# Fitting a nanobody to a PDZ domain of MAGI2

A binder at this site has to satisfy several kinds of chemistry at once. The groove between a strand and a helix offers exposed backbone and nonpolar side chains, while a nearby loop is rich in acids. Covering any polar group costs it water, so the binder must supply a partner in return.

The target is a PDZ domain of human membrane-associated guanylate kinase, WW and PDZ domain-containing protein 2 (MAGI2): STTLKKSNMGFGFTIIGGDEPDEFLQVKSVIPDGPAAQDGKMETGDVIVYINEVCVLGHTHADVVKLFQSVPIGQSVNLVLCRGY

The starting nanobody is: QVQLVESGGGSVQAGGSLRLSCAASGSTDDLASEGWYRQAPGKQRELVAAINFFGRIRYADFVKGRFTISRDNAKNTVYLQMNSLKPEDTAVYYCKARESYRAGLPEREDYWGQGTQVTVSS

The two are predicted to dock like this:
């Protein structure tokens, strides 16, 4: 679990996936000097399981974009990640 | 920005083979996936095959083991080996690339090549 504060550069990581029903959302990269890098917990390949109270397994790319974009700059999001699946 | 250049299209007889190449240039470090789509006259553009950054491969059902997607990371090039070609495979084949999503920022647009014609004669 990790909590990241949104900046004008987002949350400081990139994701891929959610384009097919059986494709999970995975962290591709952690952007240097961004919130995720400063937090230090996120790694490439992590699967995103929860965004705040919402389980996003099986959700589409568009659903996840909405969730992240709904968070105002300066507010935080809580993420639950899964590693080693 | 990413630029995509397809090559390898052409005309073949049914049962023949072609290998398509898609060379990517520019800011390719951020790509999430690359793939091939096709569009026949009067039809919608449809997925043929895709490969993502982690190596996950997906094929359309009509491929049925006849086509193989692969990627050469050193050359930033994605290939589509097409075997046992049928006349219904006749279409313009497009290379597509998608950037990874920067969480919390606006979505990015997909990149498309200009397409390469594949014609399969009976």
């Amino acid at each position: 679990s990790t909590t990241l504060k949104k900046s004008n550069m987002g949350f400081g990581f990139t994701i891929i996936g959610g384009d097919e029903p059986d494709e999970f959302l995975q962290v591709k990269s952690v952007i240097p000097d961004g919130p995720a890098a400063q937090d230090g917990k996120m790694e490439t390949g992590d699967v995103i399981v929860y965004i705040n109270e919402v389980c996003v397994l099986g959700h589409t790319h568009a659903d996840v974009v909405k969730l992240f974009q709904s968070v105002p700059i300066g507010q935080s999001v809580n993420l639950v990640l899964c590693r080693g699946y | 920005q990413v630029q995509l250049v397809e090559s390898g299209g052409g005309s073949v007889q049914a049962g023949g083979s072609l290998r398509l190449s898609c060379a990517a240039s520019g800011s390719t470090d951020d790509l999430a996936s690359e793939g091939w789509y096709r569009q026949a006259p009067g039809k919608q553009r449809e997925l043929v095959a895709a490969i993502n950054f982690f190596g996950r491969i997906r094929y359309a059902d009509f491929v049925k083991g006849r086509f193989t997607i692969s990627r050469d990371n050193a050359k930033n090039t994605v290939y589509l080996q097409m075997n046992s070609l049928k006349p219904e495979d006749t279409a313009v084949y497009y290379c597509k690339a998608r950037e990874s999503y920067r969480a919390g920022l606006p979505e990015r647009e997909d990149y498309w090549g200009q397409g390469t014609q594949v014609t399969v004669s009976s």

All structures and binding outcomes here are computer predictions, not measurements. Numbering runs sequentially along each chain, not by an antibody scheme. Each design is made from, and compared with, the best so far, called the incumbent.

## 1. Arg58→Lys/Glu107→Ser

Binder Arg58, in CDR2, forms a salt bridge with target Glu20. Glu107, in CDR3, hydrogen-bonds to target His61 and touches Val65. The variant is predicted to bind about as well as the incumbent, which stays.

Lys58 keeps the bridge, while Ser107 has no stable contact. Binder Arg108 replaces Arg98 against target His61 and also pairs with Asp19, perhaps offsetting the loss.

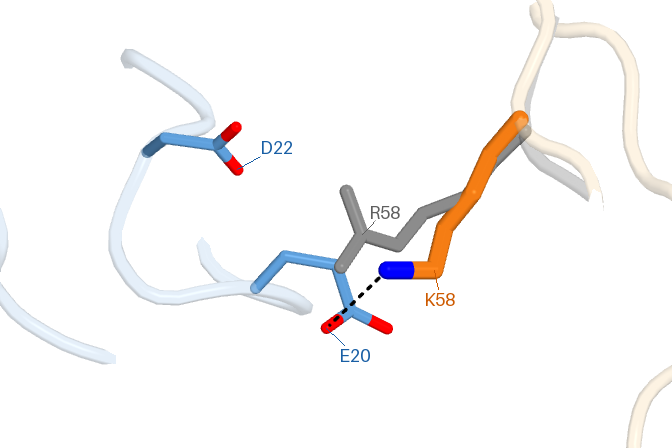
Arg58→Lys near target Glu20 and Asp22, with the old side chain gray, the new one orange and target residues blue. These views use one predicted model apiece and draw its polar contacts as dashes; the text follows the consensus of the predictions, so the two can differ.

## 2. Asp30→Trp/Arg56→Asn

Asp30, in CDR1, grazes target Lys28. Arg56, in CDR2, pairs with target Asp22 and lies against Glu23. Set against the incumbent, this design is a weaker binder in the model.

Trp30 reaches target Thr14, but Asn56 disengages. Losing a positive charge beside the acidic loop is a plausible cause, though either mutation could contribute.

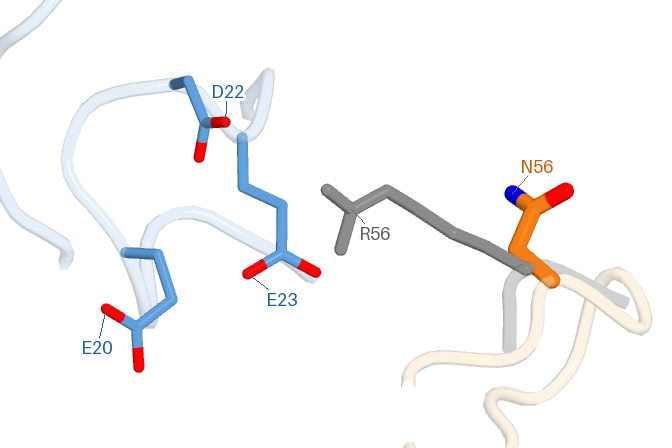
Arg56→Asn near target Glu20, Asp22 and Glu23.

## 3. Gly104→Arg

Gly104, in CDR3, hydrogen-bonds through its backbone to target Lys6. The mutation is predicted to hurt binding severely.

The model cannot place this variant reliably. Glycine fits tight spaces and adopts backbone angles that other residues resist, and arginine probably fails on one count or both.

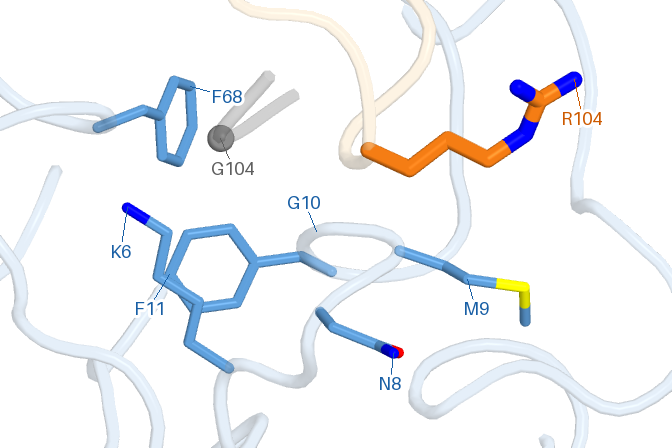
Gly104→Arg laid onto the earlier design's pose, near target Lys6, Gly10 and Phe11.

## 4. Asp29→Leu/Ser100→Asn

The backbone of Asp29, in CDR1, bonds to target Lys28. Ser100, in CDR3, touches that lysine and hydrogen-bonds to target Thr14. The prediction is a poorer binder than the incumbent.

Leu29 loses contact, and Asn100 touches both target residues without the hydrogen bond. Binder Asp30 gains a salt bridge to Lys28, apparently too little compensation.

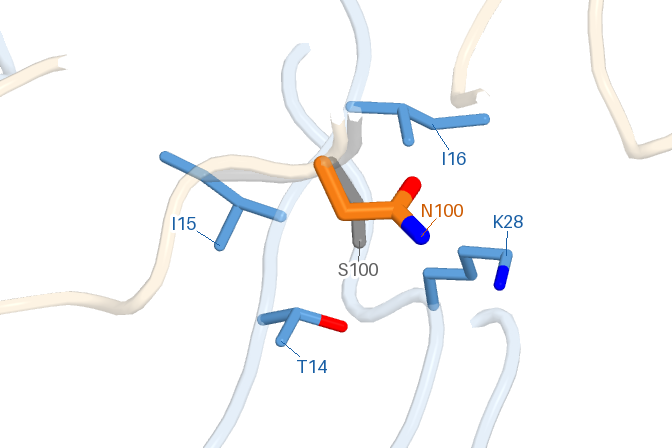
Ser100→Asn near target Thr14 and Lys28.

## 5. Phe53→Tyr

Phe53, in CDR2, rests against target Lys28. One would expect the tyrosine variant to bind about as tightly as the incumbent, so it is not adopted.

The ring keeps its contact, and the added hydroxyl seems to find no partner.

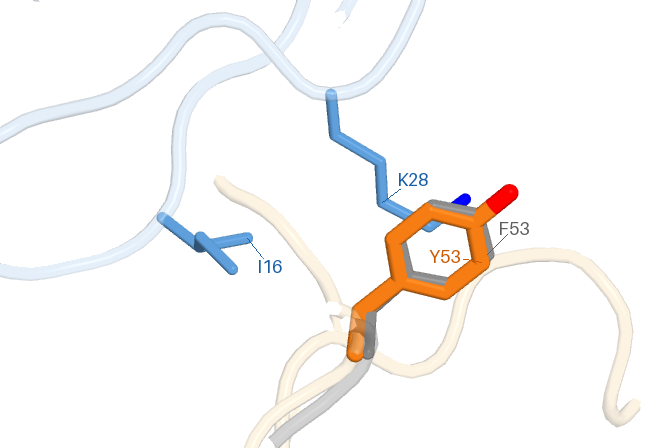
Phe53→Tyr near target Ile16 and Lys28.

## 6. Asp30→Trp/Arg58→Gln

Binder Asp30 lies at the edge of target Lys28, and Arg58 pairs with target Glu20. This variant of the incumbent is predicted to bind more weakly.

Trp30 only brushes the target, and Gln58 trades the salt bridge for a neutral hydrogen bond. Charge may matter, but the tryptophan, shared with design 2, could explain both results.

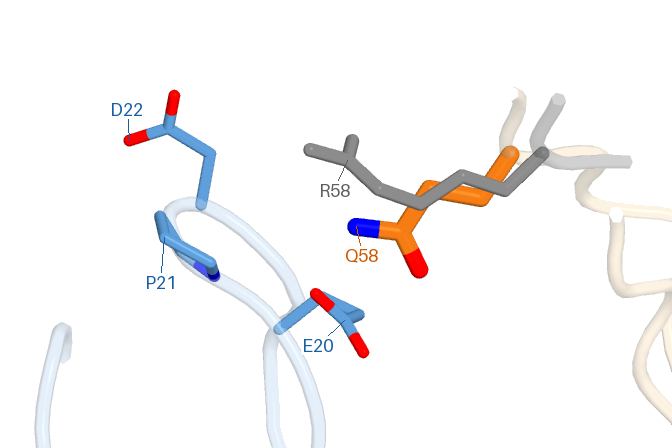
Arg58→Gln near target Glu20, Pro21 and Asp22.

## 7. Ala32→Met/Gly104→Ser

Ala32, in CDR1, touches target Ile16, and binder Gly104 bonds to target Lys6. Against the incumbent, this design is a far weaker binder by prediction.

No trustworthy pose emerges. Even serine may be too much at 104, in keeping with design 3, although methionine could also crowd Ile16.

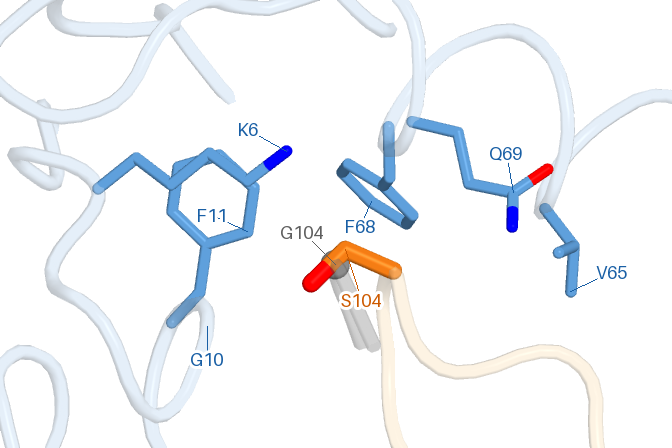
Gly104→Ser near target Lys6, Gly10 and Phe11.

## 8. Phe54→Val/Ala103→Gln

Phe54, in CDR2, covers target Ile16, Gln26, Thr44 and Gly45. Ala103, in CDR3, pairs backbone to backbone with target Phe11 and Phe13 and nestles against them and Phe68. The mutations are predicted to hurt binding badly.

The pose is too uncertain to read. Valine may underfill a broad patch, glutamine may overfill an aromatic pocket, or both.

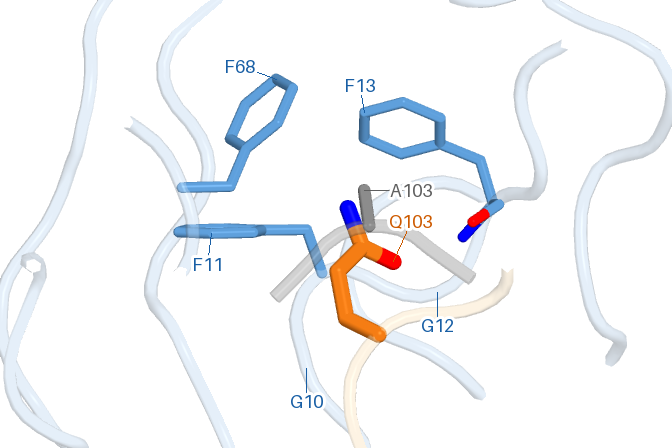
Ala103→Gln near target Phe11, Phe13 and Phe68.

## 9. Phe53→Ile/Tyr101→Phe

Binder Phe53 touches target Lys28. Tyr101, in CDR3, pairs with the backbone of target Ile15 and lies against His61, Val65 and Phe68 on the helix. The model makes this a poorer binder than the incumbent.

Ile53 still meets Lys28. Phe101 keeps the backbone bond but loses Phe68, and binder Arg98 leaves His61. The hydroxyl may help seat the ring, though its effect is not isolated.

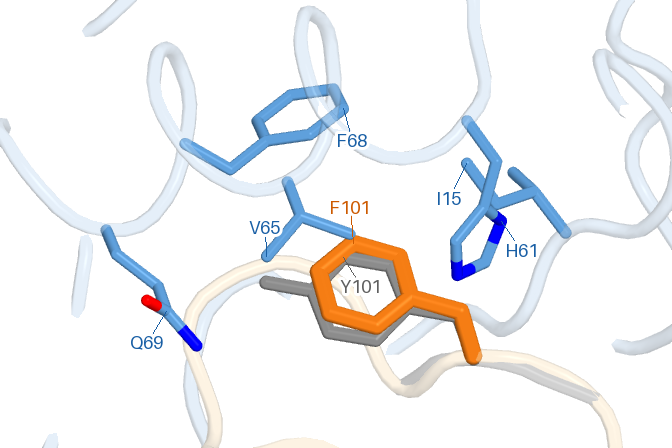
Tyr101→Phe near target Ile15, His61, Val65 and Phe68.

## 10. Glu107→Tyr

Binder Glu107 contacts target His61 and Val65. The tyrosine variant is expected to bind about as tightly as the incumbent and is set aside.

Tyr107 finds no lasting partner. As in design 1, binder Arg108 engages target Asp19 and His61, which may balance the loss.

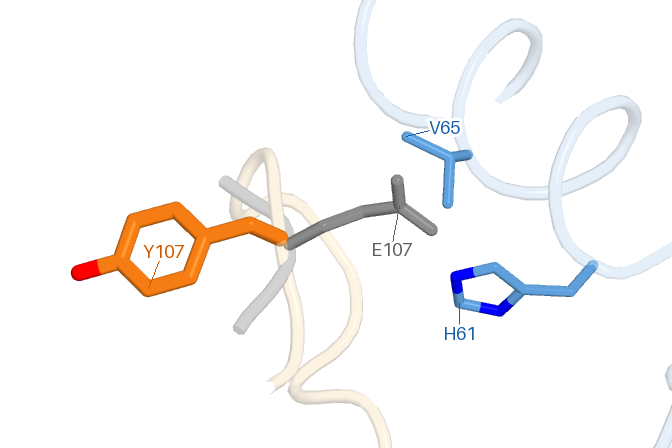
Glu107→Tyr near target His61 and Val65.

## 11. Ala103→Pro/Arg108→Ile

Binder Ala103 bonds to the backbone of target Phe11 and Phe13. Arg108, in CDR3, has no stable contact in the incumbent. The variant is predicted to be a weaker binder.

Pro103 keeps the bond to Phe11 but loses that to Phe13, as befits a residue without an amide hydrogen. This is a likely cost, although Ile108, which stays off the target, may share the blame.

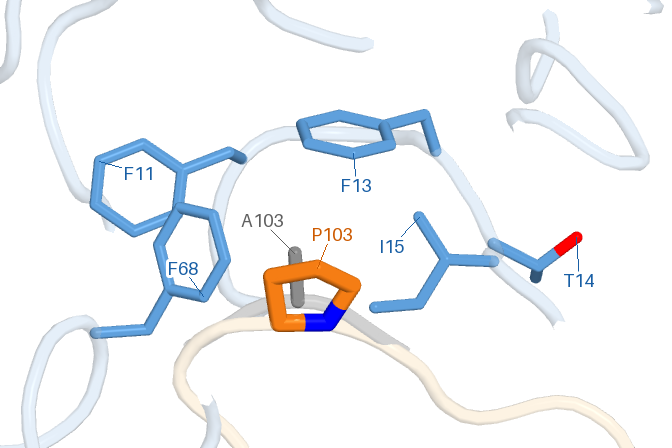
Ala103→Pro near target Phe11, Phe13 and Phe68.

## 12. Glu107→Asp

Binder Glu107 hydrogen-bonds to target His61 and leans on Val65. Set against the incumbent, the aspartate variant is a stronger binder in the model and becomes the new incumbent.

Asp107 keeps the His61 bond, while binder Arg108 pairs with target Asp19 and displaces Arg98 from His61. Serine and tyrosine bring the same rearrangement but give up the bond. The shorter acid probably gains by allowing both.

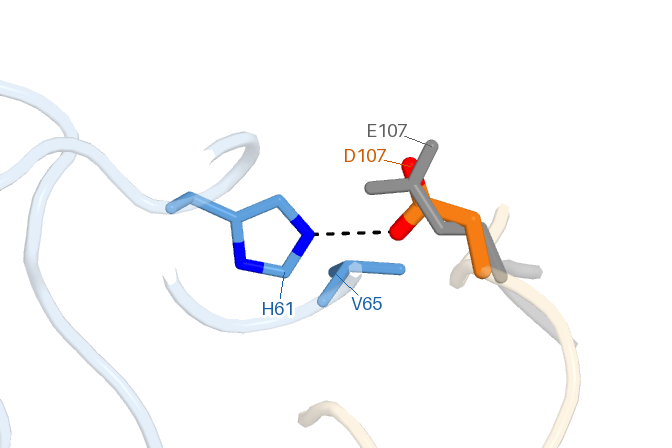
Glu107→Asp near target His61 and Val65.

## 13. Leu105→Ile

Leu105, in CDR3, lies over target Met9 and Gly10. Moving its branch point is predicted to hurt binding.

Ile105 keeps those contacts and adds a backbone bond to target Gln69, but binder Gly104 loses its bond to Lys6. Branching beside the backbone may strain this turn.

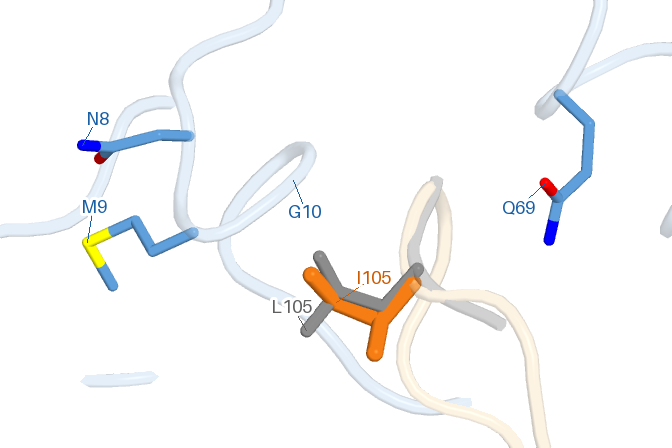
Leu105→Ile near target Met9, Gly10 and Gln69.

## 14. Asp29→Glu/Arg56→Gly

Binder Asp29 bonds through its backbone to target Lys28, and Arg56 engages target Asp22 and Glu23. This design is computed to be a poorer binder than the incumbent.

Glu29 preserves its bond, whereas Gly56 makes no stable contact. As in design 2, the missing arginine is the likelier cause.

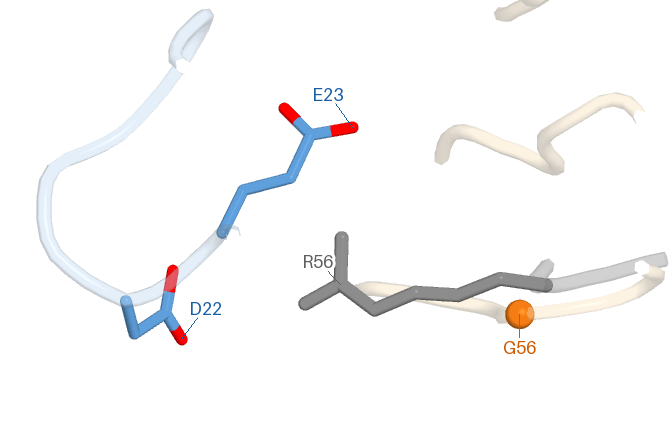
Arg56→Gly near target Asp22 and Glu23.

## 15. Phe53→Ala/Phe54→His

Binder Phe53 meets target Lys28, and Phe54 spans the patch from target Ile16 to Gly45. One would expect this variant to bind more weakly than the incumbent.

Ala53 still touches Lys28, but His54 loses Thr44 and Gly45, and binder Asn52 leaves Ile16. Smaller side chains seem to cover this surface less well.

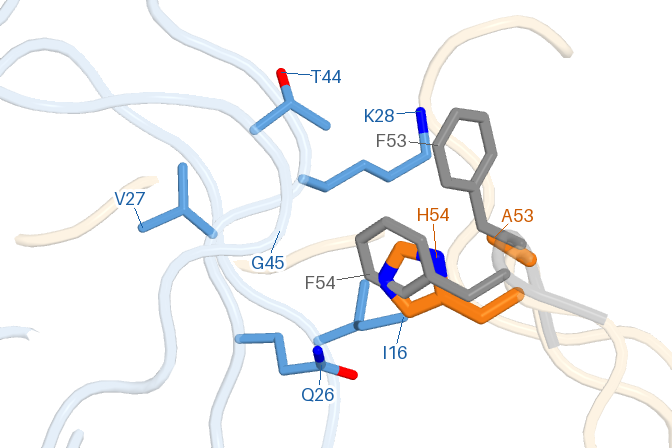
Phe53→Ala/Phe54→His near target Ile16, Gln26, Lys28 and Thr44.

## 16. Ala32→Gly/Ile57→Leu

Binder Ala32 touches target Ile16, while Ile57, in CDR2, has no stable target contact. The variant is predicted to be a stronger binder, and both mutations carry forward.

Gly32 only skims target Ile16 and Lys28, and Leu57 stays off the target. The contacts do not explain the gain, and neither mutation can claim it alone.

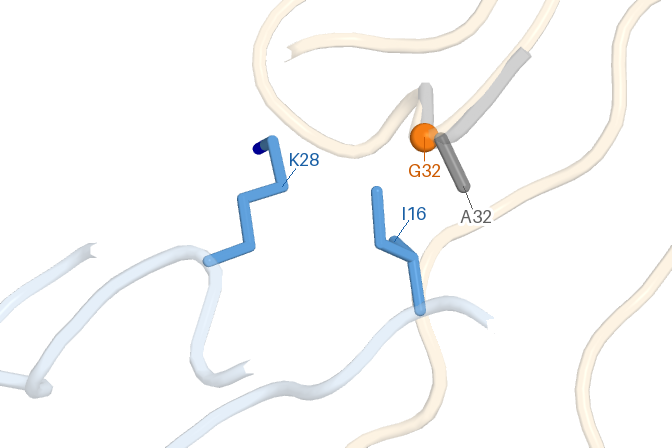
Ala32→Gly near target Ile16 and Lys28.

## 17. Phe54→Met/Arg58→Ile

Binder Phe54 covers target Ile16, Gln26, Thr44 and Gly45, and Arg58 pairs with target Glu20. Compared with the incumbent, this design is predicted to bind far more weakly.

Met54 retains only Ile16 and Thr44. Ile58 touches target Glu20 and Glu23 but cannot form a salt bridge. Reduced coverage and lost charge probably add up.

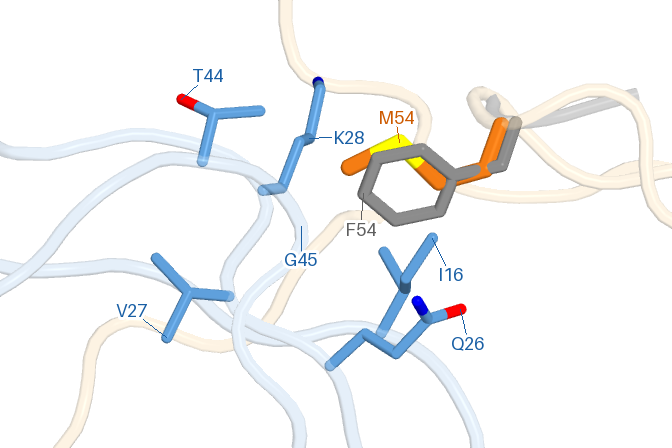
Phe54→Met near target Ile16, Gln26, Thr44 and Gly45.

## 18. Leu31→Asp/Arg108→Ile

Leu31, in CDR1, grazes target Lys28. Binder Arg108 now pairs with target Asp19 and hydrogen-bonds to His61. The mutations are predicted to hurt binding.

Asp31 takes over the backbone bond to Lys28 from binder Asp29. Ile108 disengages, and binder Arg56 leaves target Asp22 and Glu23 for Tyr85. Losing salt bridges to the acidic loop is a plausible cost.

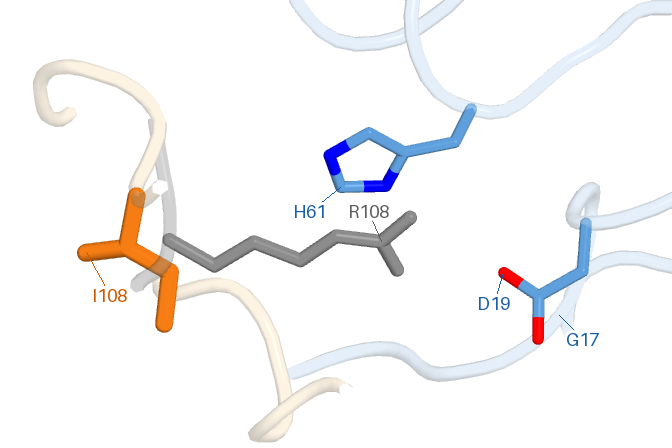
Arg108→Ile near target Gly17, Asp19 and His61.

## 19. Ser100→Ala/Pro106→Trp

Binder Ser100 now only brushes target Thr14, Ile15, Ile16 and Lys28. Pro106, in CDR3, just reaches target Gln69. The prediction is a better binder than the incumbent, so both mutations are kept.

Ala100 settles against Lys28, and binder Leu105 regains a backbone bond to Gln69, which Trp106 only grazes. Shedding an unpaired hydroxyl may help, as may releasing proline's backbone constraint; the effects are not separated.

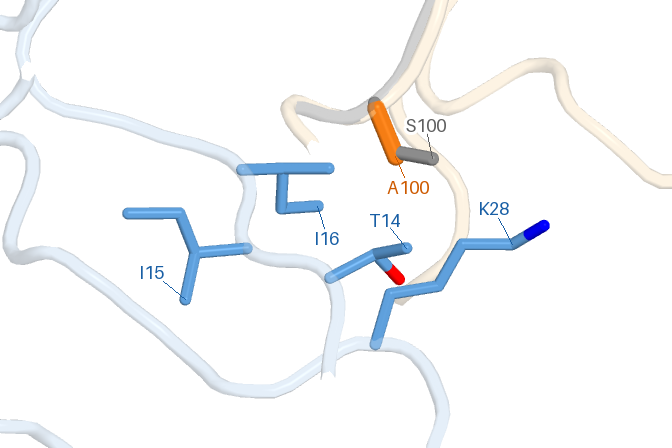
Ser100→Ala near target Thr14, Ile15, Ile16 and Lys28.

## What this target wants

Design 19 is the best overall, carrying Ala32→Gly/Ile57→Leu/Ser100→Ala/Pro106→Trp/Glu107→Asp. It is predicted to bind far better than the start, with a confidently modelled interface.

Its sequence is: QVQLVESGGGSVQAGGSLRLSCAASGSTDDLGSEGWYRQAPGKQRELVAAINFFGRLRYADFVKGRFTISRDNAKNTVYLQMNSLKPEDTAVYYCKAREAYRAGLWDREDYWGQGTQVTVSS

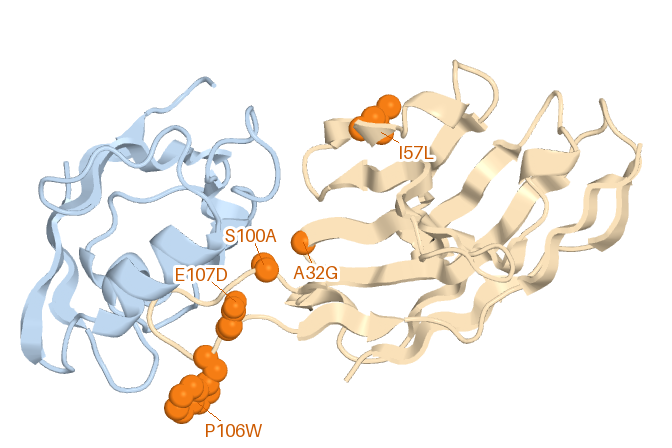
The final complex, with the target pale blue, the binder pale orange and side chains that differ from the start as orange spheres.

The predictions favor a CDR3 that pairs with the target backbone at Phe11, Phe13 and Ile15. Binder Tyr101 lies against the helix, small Ala103 fits among the phenylalanines, and Gly104 and Leu105 follow the target's loop around Gly10. A short acid at binder position 107 suits target His61.

They also favor positive side chains facing the acidic loop: binder Arg56 at target Asp22, arginine or lysine at 58 beside Glu20, and Arg98 and Arg108 at Asp19. Binder Phe54 supplies a broad nonpolar ring over target Ile16, and position 53 accepts phenylalanine or tyrosine. Small residues at binder positions 32 and 100 accompany predicted gains, though only in paired mutations.

The predictions argue against replacing binder Gly104, branching near the backbone at 105, putting proline or a long side chain at 103, shrinking Phe54 or removing charges that face the acidic loop. Of these warnings, only those at 104 and 105 rest on single mutations.